The target is a HIT domain-containing protein from Actinomycetota: MHRYPQVTVRLNPKWWPGTPGNLLVVPHAHHENLFDLPLDLAEPLHRATRDAAIALKRALDCEGVSTRQHNEPAGHQDVWHYHVHVFPRYTDDGLYGSHGAWASAEEMSAMADRIRSAWPS

The starting binder is a 118-residue nanobody: QVQLVESGGGLVQPGGSLRLSCAASGFTFSSYDMNWYRQVPGQGLEWVTSILYSNDLKYADSVKGRFTVSRDNPKSTVSLQMNSLKPEDTGVYYCMALNIEEDFRSHWGQGTQVTVSS

Predicted starting complex, target first:
């Protein structure tokens, strides 16, 4: 999707049905979660998160953008490498009552092209 | 070519035990986090447990004390010992391998059915 020196932004193949498109902002160095994250990664991660959110707004004309980052099992962490979800939001999109679903390869390619074309700078 | 093959599922009575296995090939096994998820009909995938490349163990609250995950890097296998099984543990269990060193890529097996029923 888009690669920075210390961070990569990827399209997640798993989307919430009312909010298609889910980006993952991932540092290259392995850190388990927020508690292990060195502060010198804060700016690179935030820059990539901001760029990803802007790209979503441009590509999808969504009404809003949410970010999520999960820590520990009770915080819904299920992948043990720090990552930030960035995804579009719409009024009454049902996010908190939905389950993720797999996107097809065609859906992935089309979404990736739209977002890539809208990447800031 | 990456392959993950789960085995060891079956029908078991409440309170019983099963041991699942996941055989992996096509990647450097020791550098991956290994994970178990389960699919309950009508619900999304539920994370169950992970054993990290560092051998750190992580468990969902619903299985702590009953399930034990382990890995054998020379044999490229991960195992899940499931004790004190409950009807709520019924589902299709999937093995997932996560590359923690490069591109955060995940690979999934085809699943094995576990049924806990009288």
């Amino acid at each position: 999707m888009h690669r920075y020196p210390q961070v990569t932004v990827r399209l997640n193949p798993k989307w919430w049905p009312g909010t298609p498109g889910n980006l993952l902002v991932v540092p290259h160095a392995h850190h388990e979660n927020l508690f292990d994250l060195p502060l010198d990664l804060a700016e690179p991660l935030h820059r990539a998160t901001r760029d990803a959110a802007i790209a979503l707004k441009r590509a999808l004309d969504c009404e809003g953008v949410s970010t999520r980052q999960h820590n520990e099992p009770a915080g819904h962490q299920d992948v043990w490498h720090y990552h930030v979800h960035v995804f579009p939001r719409y009024t009454d999109d049902g996010l908190y009552g939905s389950h993720g679903a797999w996107a097809s390869a065609e859906e992935m390619s089309a979404m990736a092209d739209r977002i890539r074309s809208a990447w800031p700078s | 070519q990456v392959q993950l093959v789960e085995s060891g599922g079956g029908l078991v009575q409440p309170g019983g035990s099963l041991r699942l296995s996941c055989a992996a090939s096509g990647f450097t096994f020791s550098s991956y986090d290994m994970n178990w998820y389960r699919q309950v009909p009508g619900q999304g995938l539920e994370w169950v447990t992970s054993i990290l490349y560092s051998n750190d163990l992580k468990y969902a609250d619903s299985v702590k004390g009953r399930f034990t995950v382990s890995r054998d890097n020379p044999k490229s296998t991960v195992s899940l010992q499931m004790n004190s099984l409950k009807p709520e543990d019924t589902g299709v269990y999937y093995c997932m391998a996560l590359n923690i060193e490069e591109d955060f890529r995940s690979h999934w097996g085809q699943g094995t059915q576990v049924t806990v029923s009288s």

The site considered here combines strand residues of the target (Arg10, Leu24 and Val26) with surrounding loops, which supply Glu32, Pro73, the stretch from Gln77 to His81, His83 and Trp102, among others. Residues are numbered sequentially along each chain, not by an antibody scheme. All structures and substitution effects are inferred from computed models, and none is measured. Each mutant is compared with the parent sequence, the best design up to that point.

The first mutant changes serine 50 to threonine and aspartate 56 to tyrosine, both in the nanobody's CDR2. Predicted affinity decreases. Neither the starting sequence nor the mutant has a reliably modelled position on the target, so there are no contacts to explain the decline.

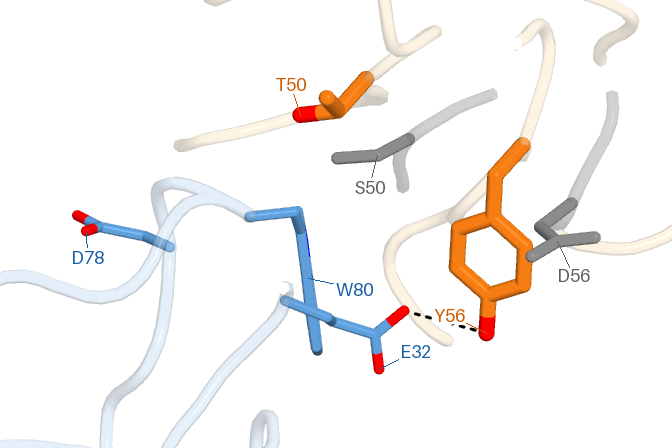
Serine 50 to threonine and aspartate 56 to tyrosine are shown with target Glu32, Asp78 and Trp80, with old side chains gray, new ones orange and target residues blue. Dashes in these pictures mark polar contacts in a single prediction; only those that persist from model to model count as bonds in the text.

Changing tyrosine 53 to serine in CDR2, together with isoleucine 100 to valine in CDR3, is predicted to impair binding. Both side chains become smaller, but the placement of the nanobody remains uncertain and neither substitution can be singled out.

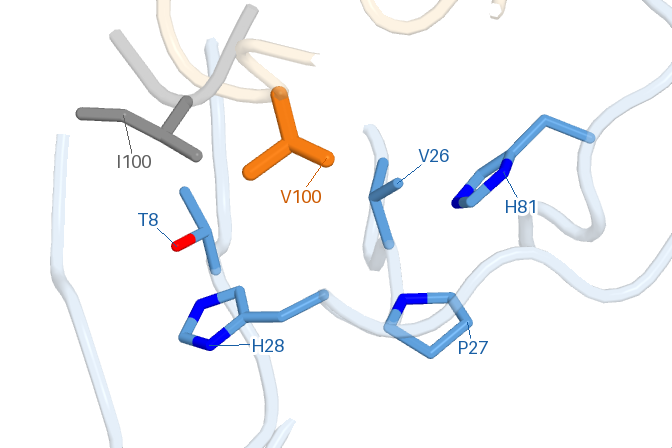
Isoleucine 100 to valine is shown with target Val26, His28 and His81, the old binder laid onto the new pose.

With phenylalanine 104 to leucine in CDR3, predicted affinity is lower. Leucine keeps the position hydrophobic while giving up the flat aromatic ring. That may matter, although there is no dependable complex in which to check.

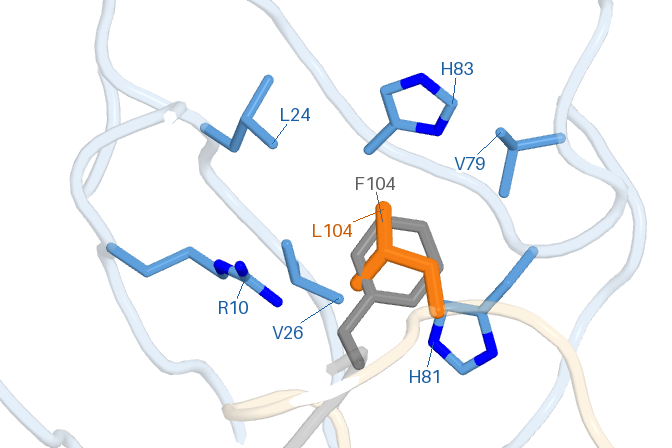
Phenylalanine 104 to leucine is shown with target Arg10, Leu24, Val26, Val79 and His83.

Asparagine 35 to arginine, in CDR1, is predicted to impair binding. A short neutral amide becomes a long, positively charged side chain. The binding geometry is unresolved before and after, leaving the cause open.

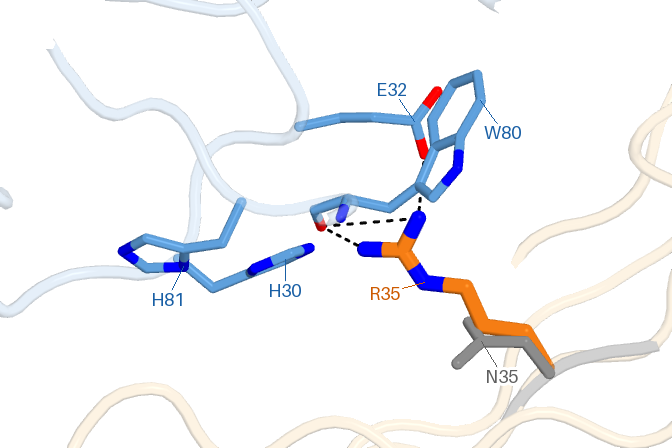
Asparagine 35 to arginine is shown with target His30, Glu32, Trp80 and His81, the old binder laid onto the new pose.

Serine 106 to methionine, in CDR3, is predicted to improve binding. The nanobody now takes up a defined position, with Met106 grazing target Val79. So light a contact hardly explains the gain, though a flexible nonpolar side chain may help the loop settle against the target. Met106 is carried into the parent sequence.

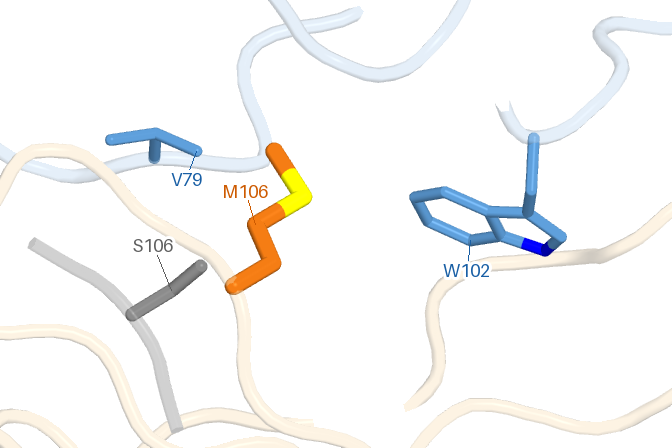
Serine 106 to methionine is shown with target Val79 and Trp102.

When serine 50 to threonine is made alone on this parent, predicted affinity decreases. Ser50 lies at the edge of contact with target Asp78 and Trp80, whereas the mutant can no longer be placed reliably. Threonine retains the hydroxyl, so its extra methyl group may be hard to accommodate.

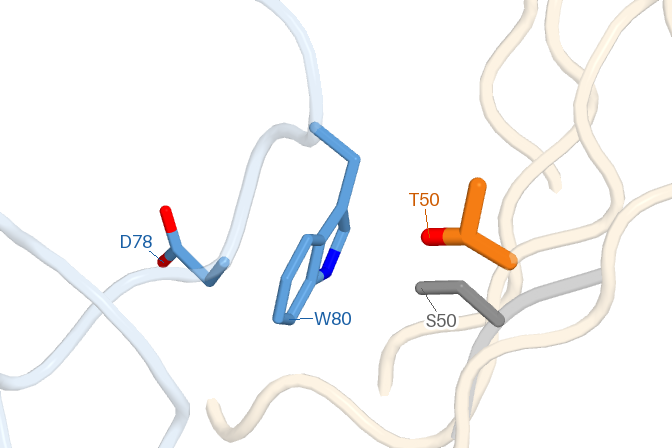
Serine 50 to threonine is shown with target Asp78 and Trp80.

The next mutant pairs lysine 58 to valine in CDR2 with glutamate 101 to threonine in CDR3. Predicted affinity is much lower. In the parent, Lys58 forms a salt bridge with target Glu32 and lies against target Trp80, while Glu101 has no persistent partner. Valine has neither the charge nor the reach of lysine, and the mutant has no settled pose. Position 58 is the likelier cause, but the pair does not isolate it.

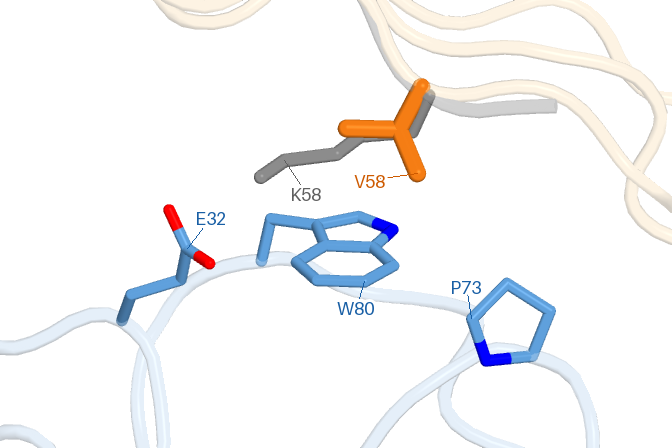
Lysine 58 to valine is shown with target Glu32, Pro73 and Trp80.

Aspartate 56 to tyrosine, combined with phenylalanine 104 to tyrosine, is predicted to impair binding severely. The parent's Asp56 sits near the like charge of target Glu32, and its Phe104 rests on target Leu24, Val26, Val79 and His83. The mutant loses this defined arrangement. A hydroxyl may be unwelcome on that largely nonpolar patch, a ring may not suit position 56, or both.

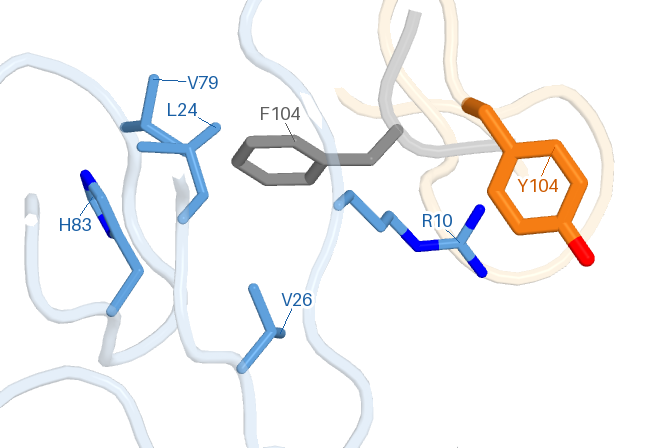
Phenylalanine 104 to tyrosine is shown with target Leu24, Val26, Val79 and His83, the mutant laid onto the parent's pose.

For leucine 52 to isoleucine in CDR2, predicted affinity decreases sharply. Leu52 packs against target Trp80, and with isoleucine the model finds no convincing complex. The two residues are isomers of similar hydrophobicity, which points to shape: branching closer to the backbone may spoil the fit against the indole ring or disturb the loop.

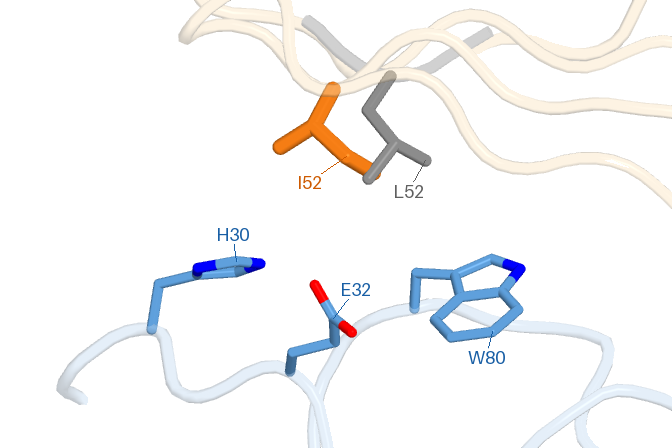
Leucine 52 to isoleucine is shown with target His30, Glu32 and Trp80.

Serine 50 to glycine is predicted to impair binding. The faint contacts with target Asp78 and Trp80 disappear along with the defined pose. Since both threonine and glycine fare worse, the position seems to favor a small polar side chain with little latitude in size.

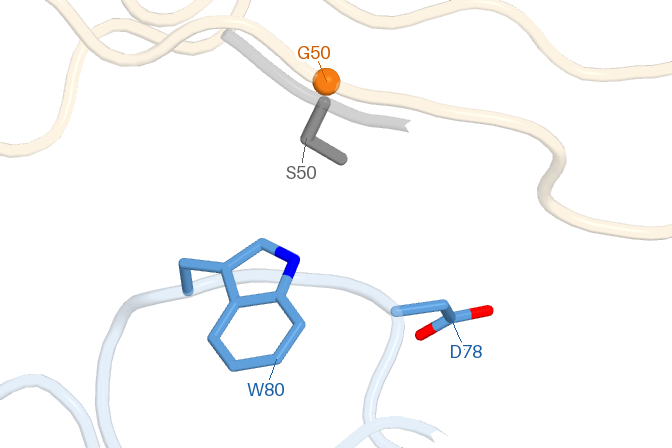
Serine 50 to glycine is shown with target Asp78 and Trp80.

With tyrosine 53 to lysine and isoleucine 100 to valine together, predicted affinity increases. Tyr53 packs on target His30, whereas Lys53 makes no lasting contact. Val100 sits against target His81, which isoleucine only brushes, and framework Tyr37 loses a hydrogen bond to the backbone of target Asp78.

The shorter valine may let CDR3 seat more closely. However, it also appears in the earlier, unfavorable pairing with Ser53, so it cannot be credited alone. Both substitutions enter the parent sequence.

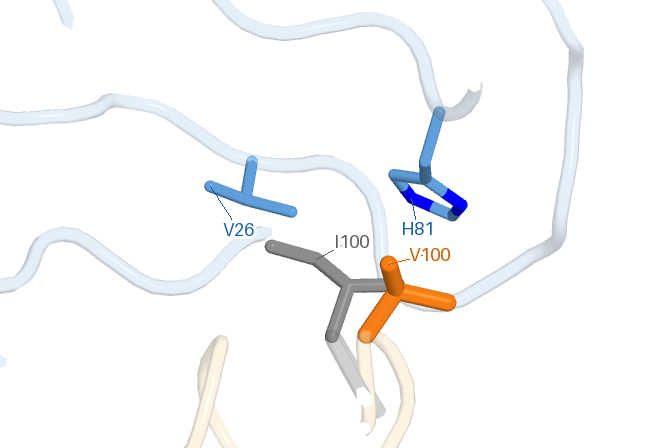
Isoleucine 100 to valine is shown with target Val26 and His81.

Valine 100 to glycine leaves predicted affinity about the same. Packing on target His81 dwindles to light contact with His28 and His81, and binder Leu98 comes away from target Val79. Binder Tyr37 shifts its hydrogen bond from the side chain of target Asp78 to its backbone, while new hydrogen bonds join the backbone of binder Gly44 to target His99, and binder Glu101 to the backbone of target His30. These gains may offset the lost packing. The parent keeps Val100.

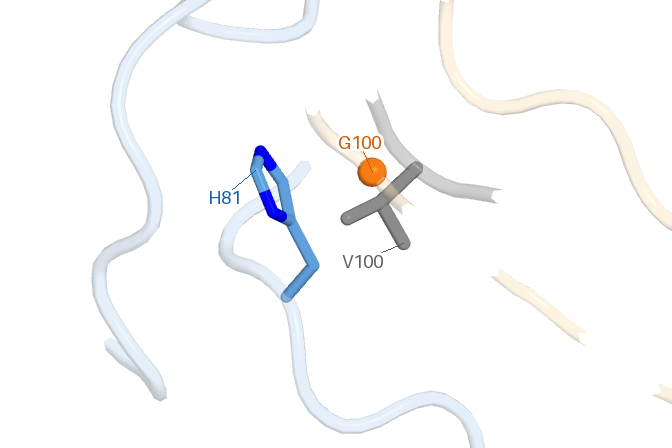
Valine 100 to glycine is shown with target His81.

Changing aspartate 56 to alanine and lysine 58 to methionine is predicted to impair binding greatly. Alanine removes a negative charge near target Glu32. Methionine is long enough in principle to reach target Trp80, but it cannot form the salt bridge with Glu32, and no reliable pose remains. This again suggests a need for the lysine's charge, though the loss of Asp56 may contribute.

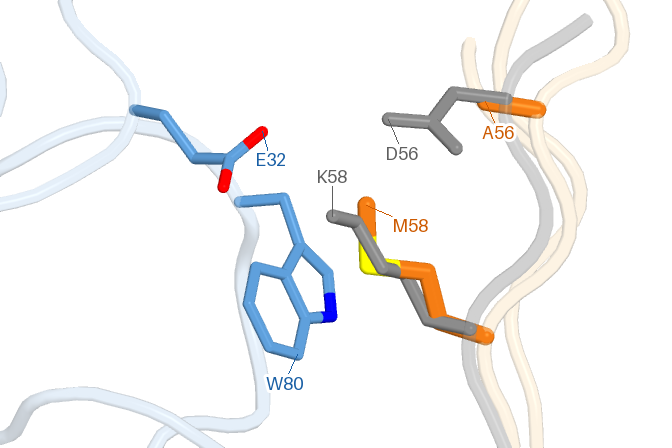
Lysine 58 to methionine and aspartate 56 to alanine are shown with target Glu32 and Trp80.

Methionine 106 to glutamine makes little difference to predicted affinity. In the current parent, Met106 only skims target Pro13. Gln106 instead packs on target Trp102, as binder Leu45 leaves that ring and binder Asp103 gains contact with target Arg10. Because glutamine and methionine perform alike and serine less well, length may count for more here than hydrophobicity. Met106 stays.

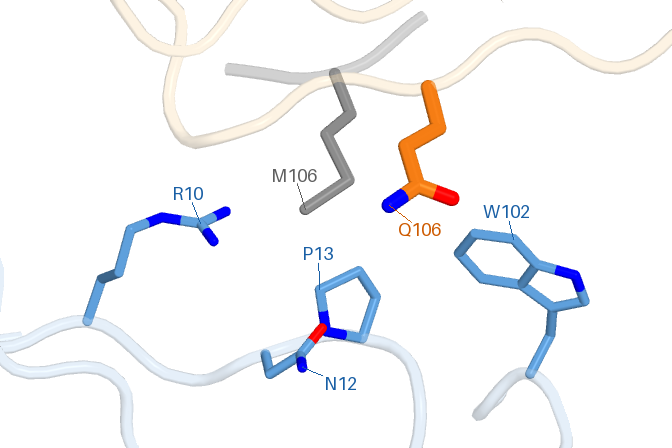
Methionine 106 to glutamine is shown with target Arg10, Pro13 and Trp102.

With aspartate 56 to tryptophan alone, predicted affinity is far lower. The substitution removes the apparent repulsion from target Glu32, yet the nanobody loses its defined placement. The indole may be too bulky, or the carboxylate may help to organize CDR2. Two nearby like charges are not necessarily a defect worth removing.

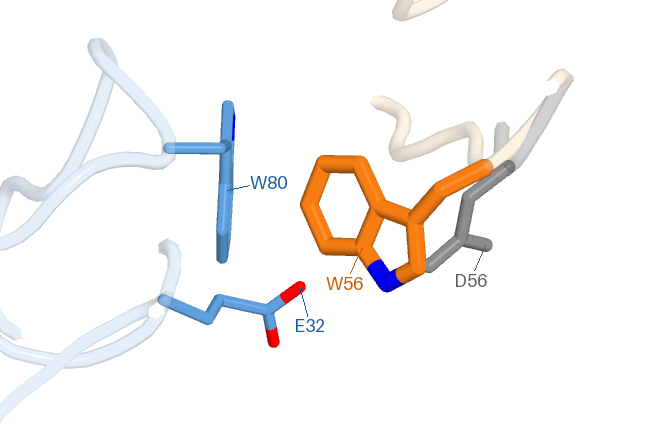
Aspartate 56 to tryptophan is shown with target Glu32 and Trp80, the mutant laid onto the parent's pose.

Predicted affinity is essentially unchanged by aspartate 56 to glutamate. The longer acid still lies close to target Glu32, and the backbone of binder Gly44 gains a hydrogen bond to target His99. Of the replacements tried at position 56, only this one keeps the charge and only this one is tolerated, which suggests that an acid is useful despite its neighbor. The parent retains Asp56.

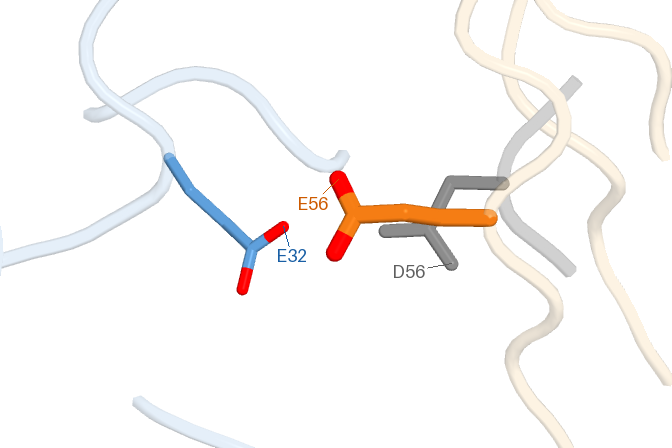
Aspartate 56 to glutamate is shown with target Glu32.

Phenylalanine 104 to tryptophan is predicted to improve binding. Both rings contact target Arg10, Leu24, Val26, Val79, His81 and His83, and the mutant also gains the backbone hydrogen bond from binder Gly44 to target His99. The broader indole probably covers the same patch more fully. A preference for a large aromatic surface would also fit the earlier result with leucine, while tyrosine is never tested alone. Trp104 joins the parent sequence.

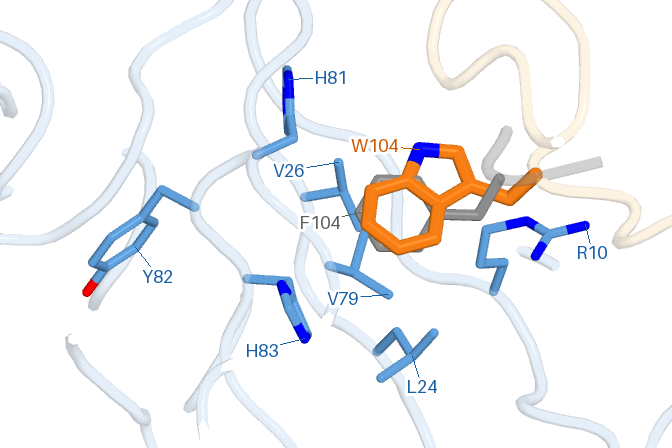
Phenylalanine 104 to tryptophan is shown with target Arg10, Leu24, Val26, Val79, His81 and His83.

When asparagine 55 to glycine in CDR2 is combined with glutamate 101 to leucine in CDR3, predicted affinity is higher. Position 55 has no steady contact in either form. Leu101 lightly touches target His28 and His81, where glutamate has no consistent partner, and binder Trp104 loses contact with His81. These small shifts explain little. Glycine may ease the CDR2 turn and leucine may add a little nonpolar contact, but their effects cannot be separated. Both are carried forward.

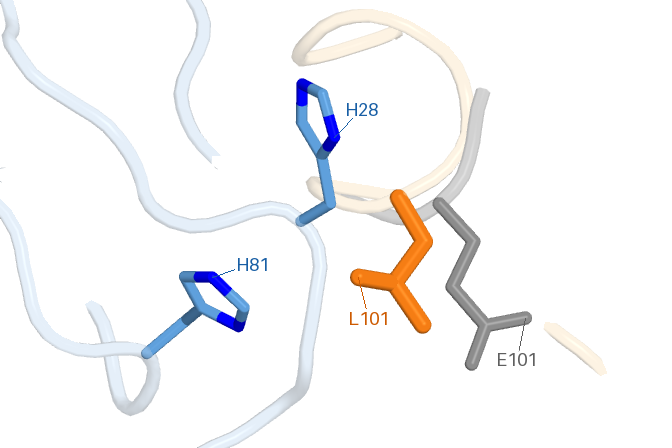
Glutamate 101 to leucine is shown with target His28 and His81.

This mutant is the best design overall, differing from the start by Lys53, Gly55, Val100, Leu101, Trp104 and Met106. Its predicted affinity is much higher than that of the starting nanobody, although the modelled interface is only moderately certain.

Its sequence is: QVQLVESGGGLVQPGGSLRLSCAASGFTFSSYDMNWYRQVPGQGLEWVTSILKSGDLKYADSVKGRFTVSRDNPKSTVSLQMNSLKPEDTGVYYCMALNVLEDWRMHWGQGTQVTVSS

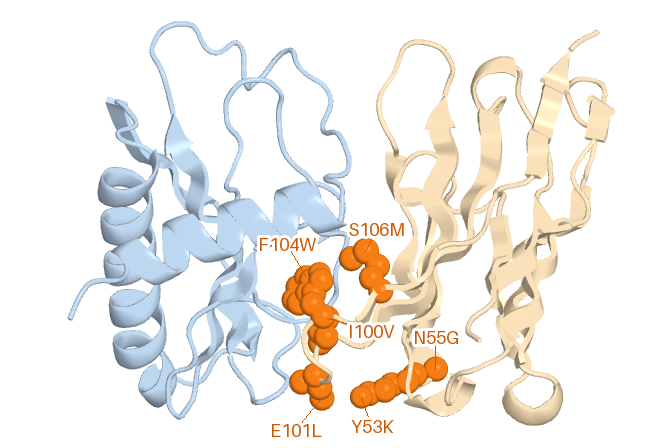
The final complex is shown with the target pale blue, the binder pale orange and the side chains that differ from the start as orange spheres.

For this target, the predictions favor a large aromatic side chain at binder position 104, best of all tryptophan, lying across target Arg10, Leu24, Val26, Val79 and His83. Around it, binder Asp103 forms a salt bridge and a backbone hydrogen bond with Arg10, Leu98 covers Val79, and Val100 meets His81, though glycine can stand in for that valine. Position 106 suits a long, flexible side chain, methionine or glutamine, next to target Trp102.

The framework contributes too, although its contacts are untested by substitution. Binder Tyr37 hydrogen-bonds to target Asp78, the Gly44 backbone to His99, Trp47 packs on Pro73, Asp78 and Trp80, and Leu45 and Trp108 meet Trp102.

In CDR2, the predictions favor leucine at 52 against target Trp80, lysine at 58 to span that ring and pair with target Glu32, serine at 50 and an acid at 56. They weigh against branching next to the backbone at 50 or 52, glycine at 50, an aromatic ring at 56 and, on the evidence of paired substitutions, a neutral residue at 58.